# Mutating a nanobody against the BRCT domain of a human CTD phosphatase

Target, the BRCT domain of human RNA polymerase II subunit A C-terminal domain phosphatase: LKSKVLADVAIIFSGLHPTNFPIEKTREHYHATALGAKILTRLVLSPDAPDRATHLIAARAGTEKVLQAQECGHLHVVNPDWLWSCLERWDKVEEQLFPL

Starting nanobody (VHH): QVQLQESGGGLVQPGSSLRLSCAASGFTFSDYYMHWVRQAPGKGPEWVSIISPDGHGTNYATSVKGRFSISRDNPSKTLYLQMNSLRPEDSAVYYCARDHGDYDGDKYYEDAIDYRGQGTQVTVSS

Co-folded model of the target and the binder:
Amino acid sequence: LKSKVLADVAIIFSGLHPTNFPIEKTREHYHATALGAKILTRLVLSPDAPDRATHLIAARAGTEKVLQAQECGHLHVVNPDWLWSCLERWDKVEEQLFPL
Amino acid sequence: QVQLQESGGGLVQPGSSLRLSCAASGFTFSDYYMHWVRQAPGKGPEWVSIISPDGHGTNYATSVKGRFSISRDNPSKTLYLQMNSLRPEDSAVYYCARDHGDYDGDKYYEDAIDYRGQGTQVTVSS
């Protein structure tokens, strides 16, 4: 089995995909799940929720989700190159190298 | 300037097949989600299908699912719609359309289209 380098990661995407496009058919979903991540469709910010997000992958600053996540303080907000770097190295890379 | 030019429409009998093509220019075709939209006389536009930039992800309107197939050839900057088992209610002008690529939340797909071509007429009648 492929390594689960993102097994503790719960990802929500912002600004990357059209509204009418099913998320499970995107290349981001395919590769993130291959690395072991859980993909969320709703932003849950509570640190105690079992379905809380850990990472927001955003195309740009200023989306509604990015603004909410930045006020939270415990959610990683990264550009999409974070995911591609994790895939290229098959390892969880430092989030702070991939700011918006 | 973005240009989209559809072709391949025609008059056909029910049950027939047609393949539509759309030649794209003036933008990096392989970076964009692309759509097919159709419009029958006196009706509003109806979304038909979408394809991801790499061509591997697709989705369809319920009315065409199982009968229509969207595809693309990125080297030739061409979008396709294979239409099988055509019905009279498929008669419409079909438009190739570019998704604007700026996804600021969960907008409806009609807000997502920034360019479309002049269309190609498909008429299905006995």
């Amino acid at each position: 089995l492929k390594s689960k380098v993102l097994a503790d990661v719960a990802i929500i995407f912002s600004g990357l995909h059209p509204t009418n496009f099913p998320i499970e058919k995107t290349r981001e979903h395919y590769h993130a799940t291959a690395l072991g991540a859980k993909i969320l469709t709703r932003l849950v910010l509570s640190p105690d929720a079992p379905d809380r997000a850990t990472h927001l992958i955003a195309a740009r600053a200023g989306t509604e989700k990015v603004l909410q996540a930045q006020e939270c303080g415990h959610l990683h907000v990264v550009n999409p190159d974070w995911l591609w770097s994790c895939l290229e190295r098959w390892d969880k890379v430092e989030e702070q190298l991939f700011p918006l | 300037q973005v240009q989209l030019q559809e072709s391949g429409g025609g008059l056909v009998q029910p049950g027939s097949s047609l393949r539509l093509s759309c030649a794209a220019s003036g933008f990096t075709f392989s970076d964009y989600y692309m759509h097919w939209v159709r419009q029958a006389p006196g009706k509003g536009p109806e979304w038909v299908s979408i394809i991801s930039p790499d061509g591997h992800g697709t989705n369809y309107a319920t009315s065409v699912k199982g009968r229509f197939s969207i595809s693309r050839d990125n080297p030739s900057k061409t979008l396709y719609l294979q239409m099988n088992s055509l019905r009279p209610e498929d008669s419409a002008v079909y438009y190739c359309a570019r998704d604007h690529g700026d996804y600021d939340g969960d907008k409806y797909y009609e807000d997502a289209i920034d360019y479309r071509g002049q269309g190609t007429q498909v008429t299905v009648s006995s």

The site centred on the target loop G15 to P22, with the basic target residues K25 and R60 nearby. Binder Y33 and I50 lay against target P18 and F21, binder Y103 covered target G15 to P18, and binder D102 formed a salt bridge with target R60. Numbering is sequential along each chain, not by an antibody scheme.

All structures and outcomes here were computed, by predicting each complex and scoring its interface, and none was measured. Each variant was made from and compared with the working design, meaning the best one so far.

## 1. K107R

This CDR3 mutation left the score essentially unchanged. The lysine's backbone had hydrogen-bonded to target T19, whereas arginine formed a salt bridge with target E64. Binder Y108 took over the bond to T19, but the rearrangement brought no net benefit, and the starting sequence remained the working design.

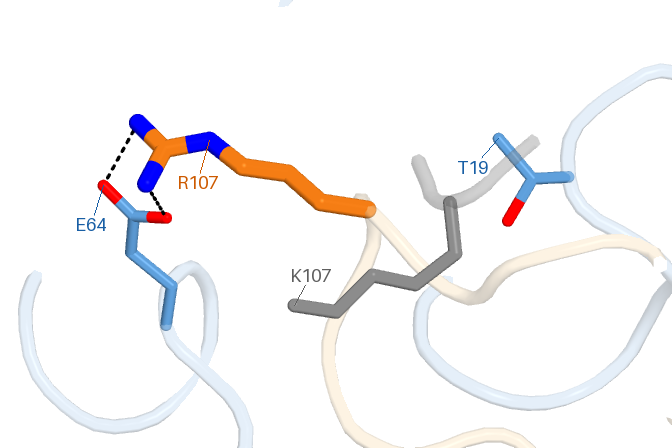
K107R beside target T19 and E64, with the old side chain in gray, the new one in orange and target residues in blue. Throughout, dashed lines are the polar contacts of just the one model drawn; a bond that most other predictions lack is treated as absent in the text.

## 2. D106H

D106H, also in CDR3, scored level with the working design. Aspartate had only grazed target T19 and K65, and histidine made a hydrogen bond to target E64. Reaching that glutamate again seemed to count for little.

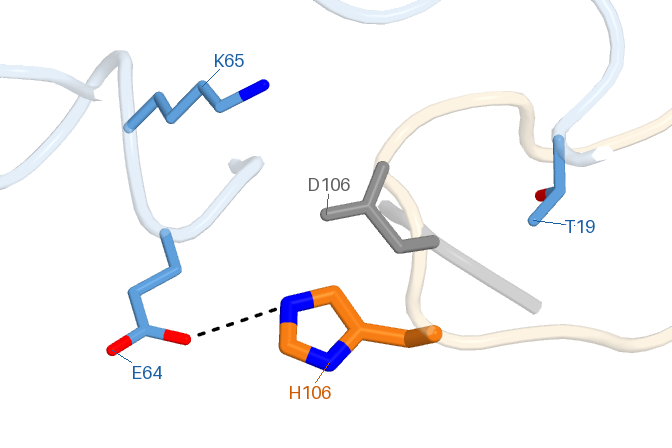
D106H with target T19, E64 and K65.

## 3. Y103S

By the score, Y103S was slightly inferior. The CDR3 tyrosine had rested along target G15, L16, H17 and P18, and with serine the complex could not be modelled reliably. A side chain this small probably could not cover that stretch of loop.

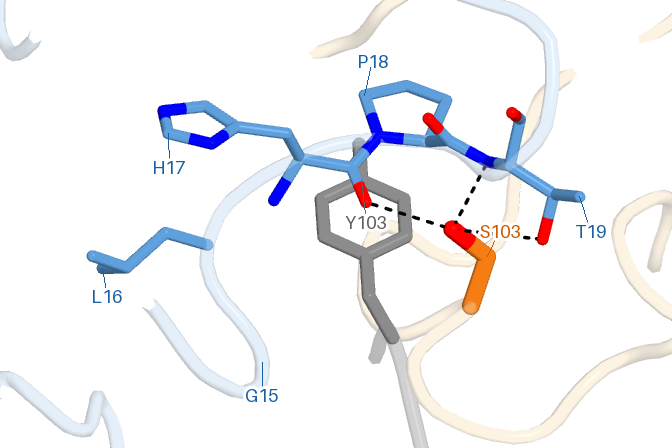
Y103S with the target loop from G15 to T19.

## 4. Y103I

Isoleucine at the same position was inferior, and again no dependable binding arrangement emerged. Hydrophobicity alone apparently did not replace tyrosine, whose flat ring may suit the surface from target G15 to P18.

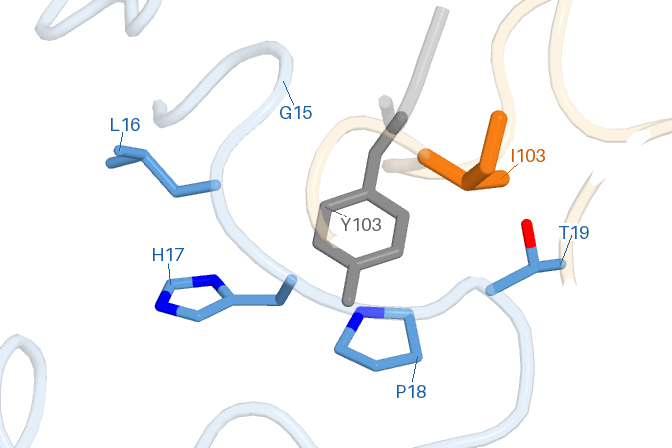
Y103I alongside target G15, L16, H17, P18 and T19.

## 5. S52I

The CDR2 mutation S52I proved inferior by the score. Serine had sat against target F21, while the variant's placement was uncertain. A branched side chain may have crowded this spot, although there were no reliable contacts to confirm it.

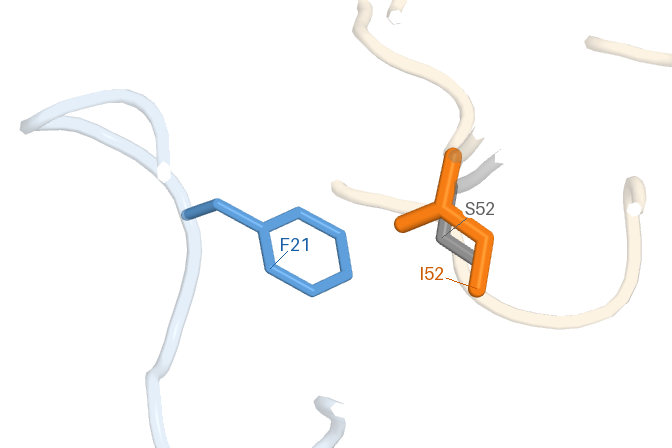
S52I next to target F21.

## 6. T58D

T58D in CDR2 was superior by the score and became the working design. Threonine had held target K25 through a backbone hydrogen bond. Aspartate kept that bond and added a salt bridge to the same lysine, so complementary charge was the likely source of the gain.

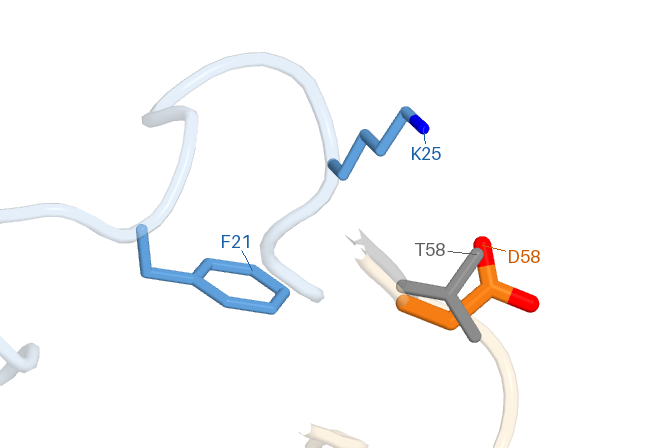
T58D with target F21 and K25.

## 7. G105R

Slightly superior by the score, G105R in CDR3 was carried forward. Neither glycine nor arginine touched the target consistently. Elsewhere, binder D104 gained a hydrogen bond to the backbone of target G15, and binder K107 and Y109 gained contacts with target N20. Replacing a flexible glycine may have helped indirectly by settling the loop.

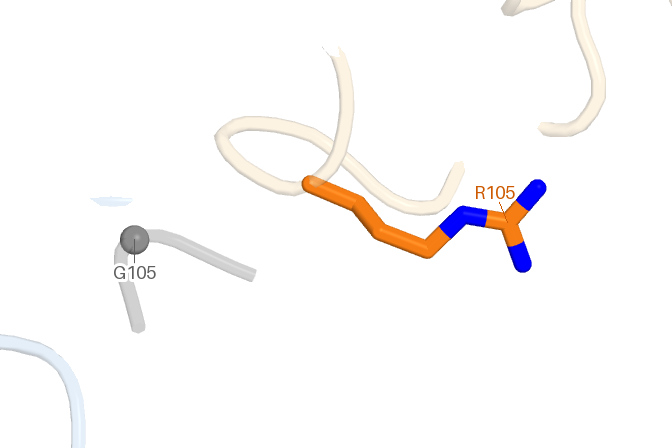
G105R, with the old binder laid onto the new pose and no target residue close enough to draw.

## 8. Y109M

Y109M made no appreciable difference to the score and was not kept. The CDR3 tyrosine had contacted target N20 and F21 and hydrogen-bonded to their backbones, while methionine retained only the packing against N20. Shifts elsewhere may have compensated: binder S52 met target F21, and the salt bridge to target R60 passed from binder D102 to D104.

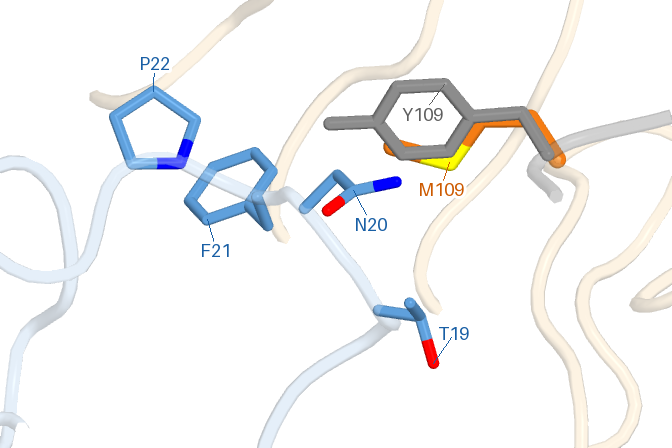
Y109M with target T19, N20, F21 and P22.

## 9. D58F

Phenylalanine at binder position 58 was far inferior. Aspartate had supplied a backbone hydrogen bond and a salt bridge to target K25, and the variant gave no trustworthy model of the complex. A bulky nonpolar ring was presumably a poor substitute for that charge pair.

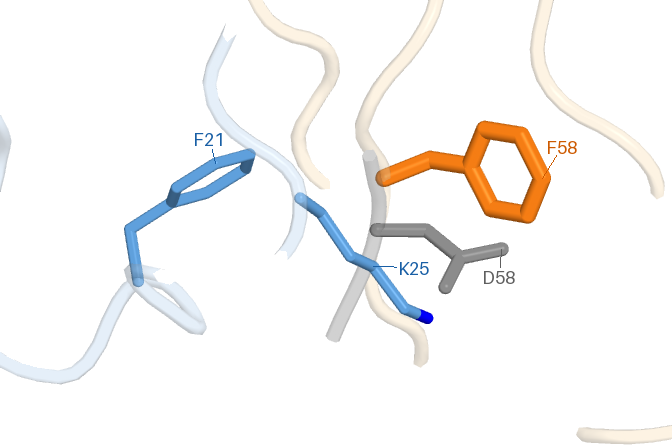
D58F near target F21 and K25.

## 10. D58Y

The score rated D58Y inferior. Tyrosine preserved the backbone hydrogen bond to target K25 but could not form the salt bridge, which again pointed to the value of the charge. Binder R105 also came close to target R60, a potentially repulsive pairing.

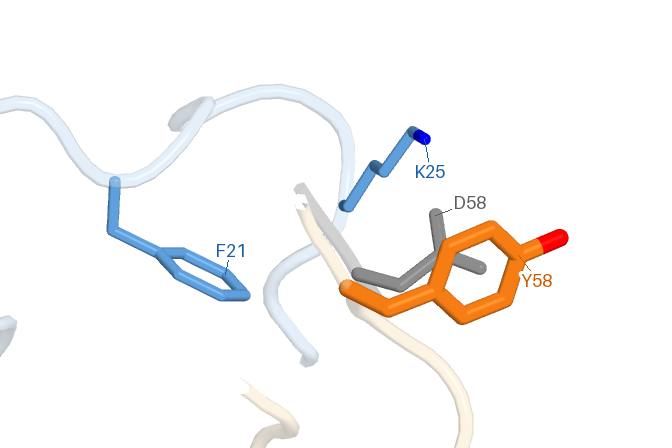
D58Y with target F21 and K25.

## 11. K107R

On a working design now carrying T58D + G105R, K107R again scored about the same. Both residues hydrogen-bonded to target N20 through their backbone, which needs no particular side chain. A new salt bridge between binder D104 and target K65 brought no evident benefit, and lysine stayed.

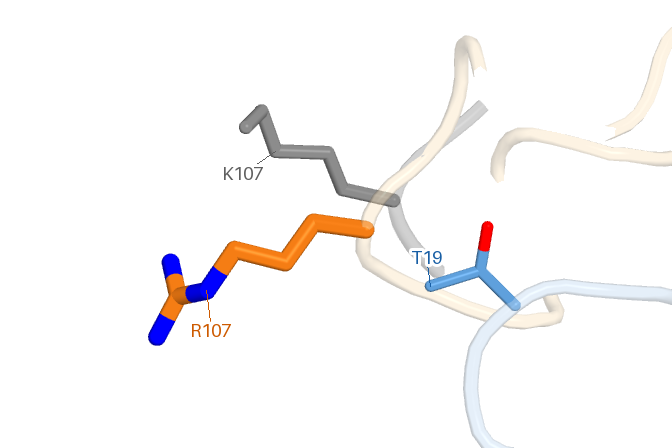
K107R beside target T19.

## 12. Y33V

The CDR1 mutation Y33V was inferior by a wide margin. Tyrosine had packed against target P18 and F21, and with valine the nanobody could not be placed with confidence. Aromatic rings pair well with proline and phenylalanine, and valine was probably too short to span them.

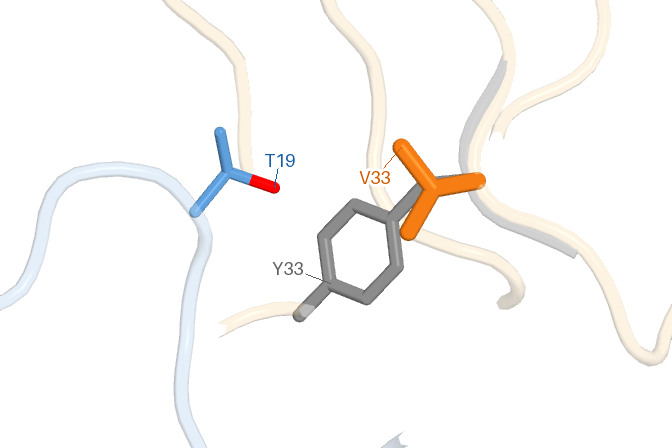
Y33V near target T19, with the old binder laid onto the new pose.

## 13. D58S

Serine at binder position 58 came out inferior. The backbone hydrogen bond to target K25 survived, but the salt bridge disappeared, as did several binder contacts with target N20 and P22. Since a small neutral residue also fell short, bulk alone was unlikely to explain the aromatic results at this position.

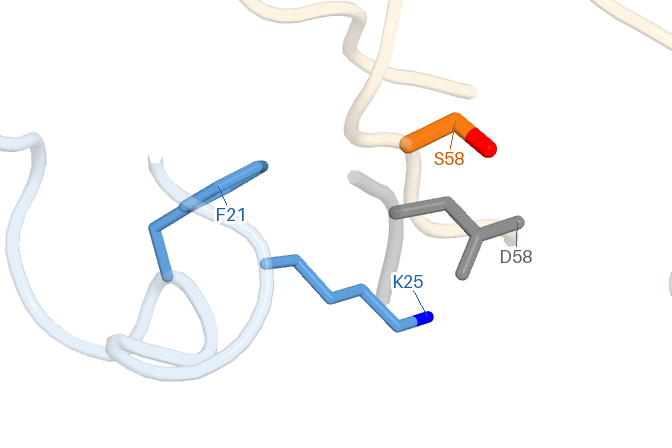
D58S with target F21 and K25.

## 14. K107Y

K107Y was inferior to the working design. The backbone hydrogen bond to target N20 was lost, and tyrosine found no lasting contact. Binder D104, D106 and Y109 also lost hydrogen bonds to the target loop, suggesting a wider disturbance of CDR3 that new contacts outside it did not offset.

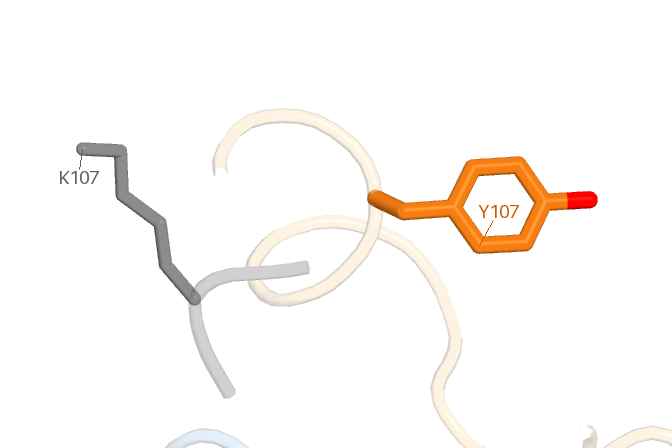
K107Y, with the old binder overlaid on the new pose and no target residue near enough to show.

## 15. N59I

In CDR2, N59I gave an inferior score. Asparagine had touched target P22, and isoleucine reached both F21 and P22. However, binder D58 lost its salt bridge to target K25, and binder Y103 slipped off target G15 and L16. Those losses probably outweighed the added hydrophobic contact.

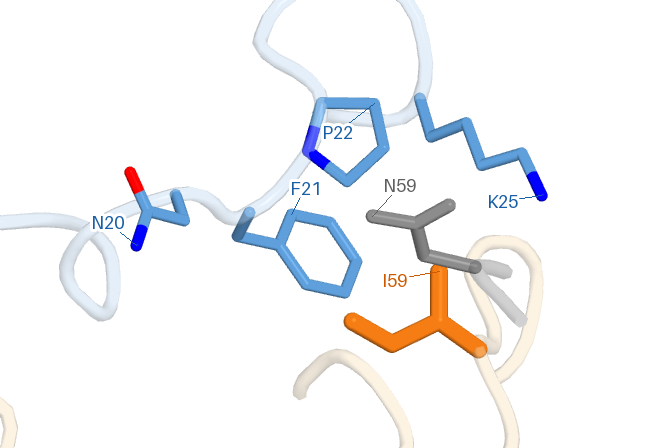
N59I with target N20, F21, P22 and K25.

## 16. H56F

H56F in CDR2 was superior by the score and joined the working design. Histidine had merely brushed target K25, whereas phenylalanine lay against target K25, T26, R27 and Y30. Binder D54 also gained packing and a salt bridge with target R27. The nonpolar ring plausibly suited a patch offering a tyrosine ring and the aliphatic stems of lysine and arginine.

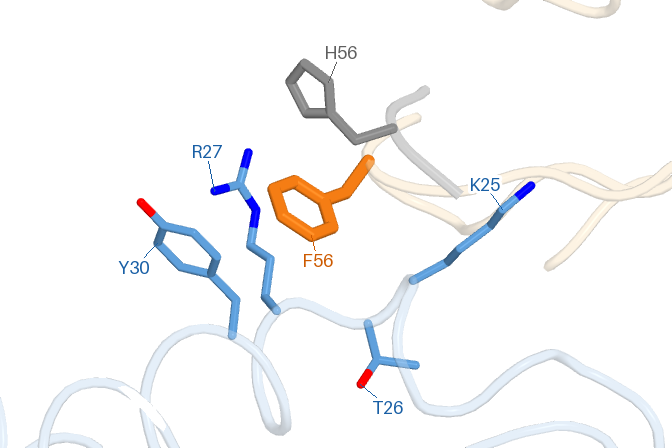
H56F with target K25, T26, R27 and Y30.

## 17. D106Y

The score hardly moved with D106Y, so aspartate was retained. Its backbone hydrogen bond to target T19 gave way to a glancing contact from tyrosine. Binder D104 picked up a bond to T19, while binder D102 lost its salt bridge to target R60. CDR3 seemed to have traded one set of contacts for a comparable one.

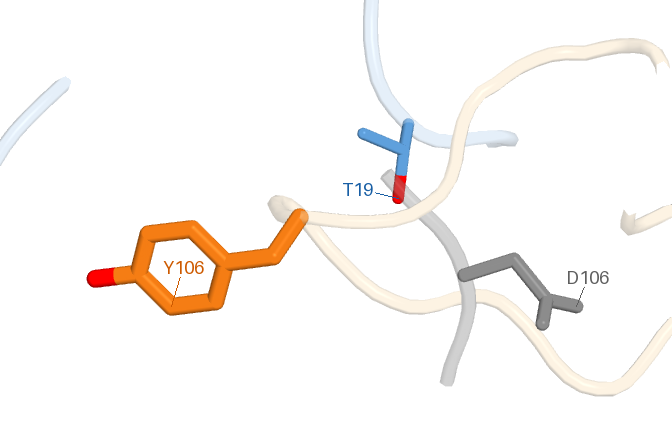
D106Y near target T19, with the old binder laid onto the new pose.

## 18. D58S

With binder F56 in place, D58S roughly tied with the working design and was not adopted. As before, serine kept the backbone hydrogen bond to target K25 and lacked the salt bridge. The same mutation had been inferior in variant 13, so the packing around F56 may have made the interface less reliant on this charge pair.

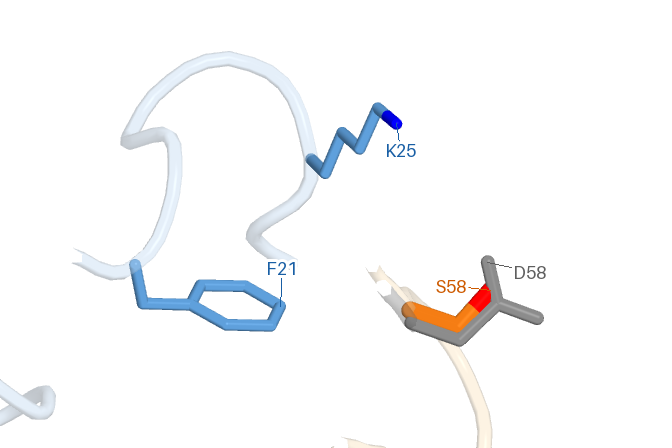
D58S beside target F21 and K25.

## 19. R105G

The reversion R105G was inferior by the score. Arginine had only skimmed target T19, and glycine actually made a backbone hydrogen bond to it. However, the salt bridges from binder D58 to target K25 and from binder D102 to target R60 were lost, along with binder I50's contact with target P18. This fitted an indirect role for arginine in maintaining the binding geometry.

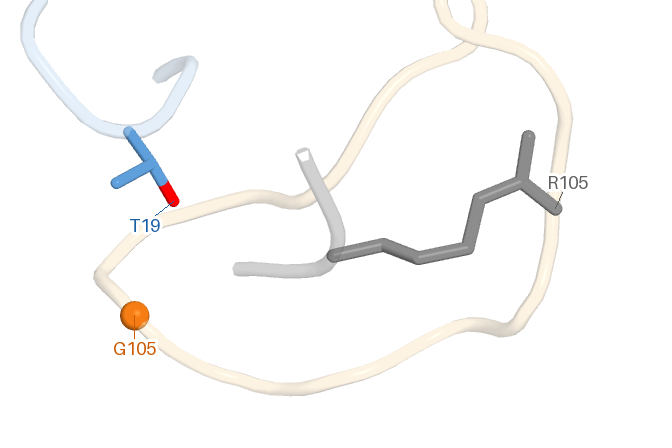
R105G near target T19, with the old binder overlaid on the new pose.

## The final design and what the predictions favored

The best design carried H56F + T58D + G105R. It was far superior to the start by the score, and its interface was predicted with moderate confidence.

Final sequence: QVQLQESGGGLVQPGSSLRLSCAASGFTFSDYYMHWVRQAPGKGPEWVSIISPDGFGDNYATSVKGRFSISRDNPSKTLYLQMNSLRPEDSAVYYCARDHGDYDRDKYYEDAIDYRGQGTQVTVSS

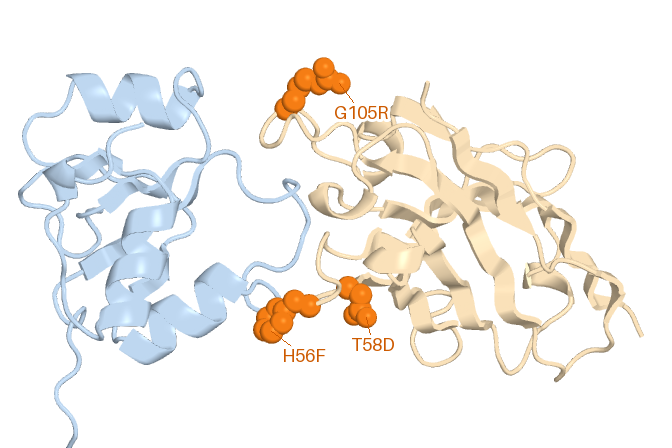
The whole final complex, with the target in pale blue, the binder in pale orange and the side chains changed by H56F + T58D + G105R as orange spheres.

The predictions favored aromatic cover of the target's central loop, with binder Y33 on target H17, P18 and F21 and binder Y103 along target G15 to P18. Every smaller replacement tried at those positions was inferior. In CDR2, they favored phenylalanine at 56 against target K25, T26, R27 and Y30, flanked by acidic residues: binder D54 for target R27 and binder D58 for target K25. The charge at 58 appeared to matter less once F56 was present.

In CDR3, arginine was preferred to glycine at 105 despite little direct contact. Binder positions 106 and 109 tolerated the substitutions tried, and 107 accepted arginine, all without gain. The changes to avoid on the binder were shrinking Y33 or Y103, placing an aromatic ring at 58 or tyrosine at 107, and introducing isoleucine at 52 or 59. Added hydrophobic bulk was favored only at 56, where it reached more of the target while the existing contacts stayed intact.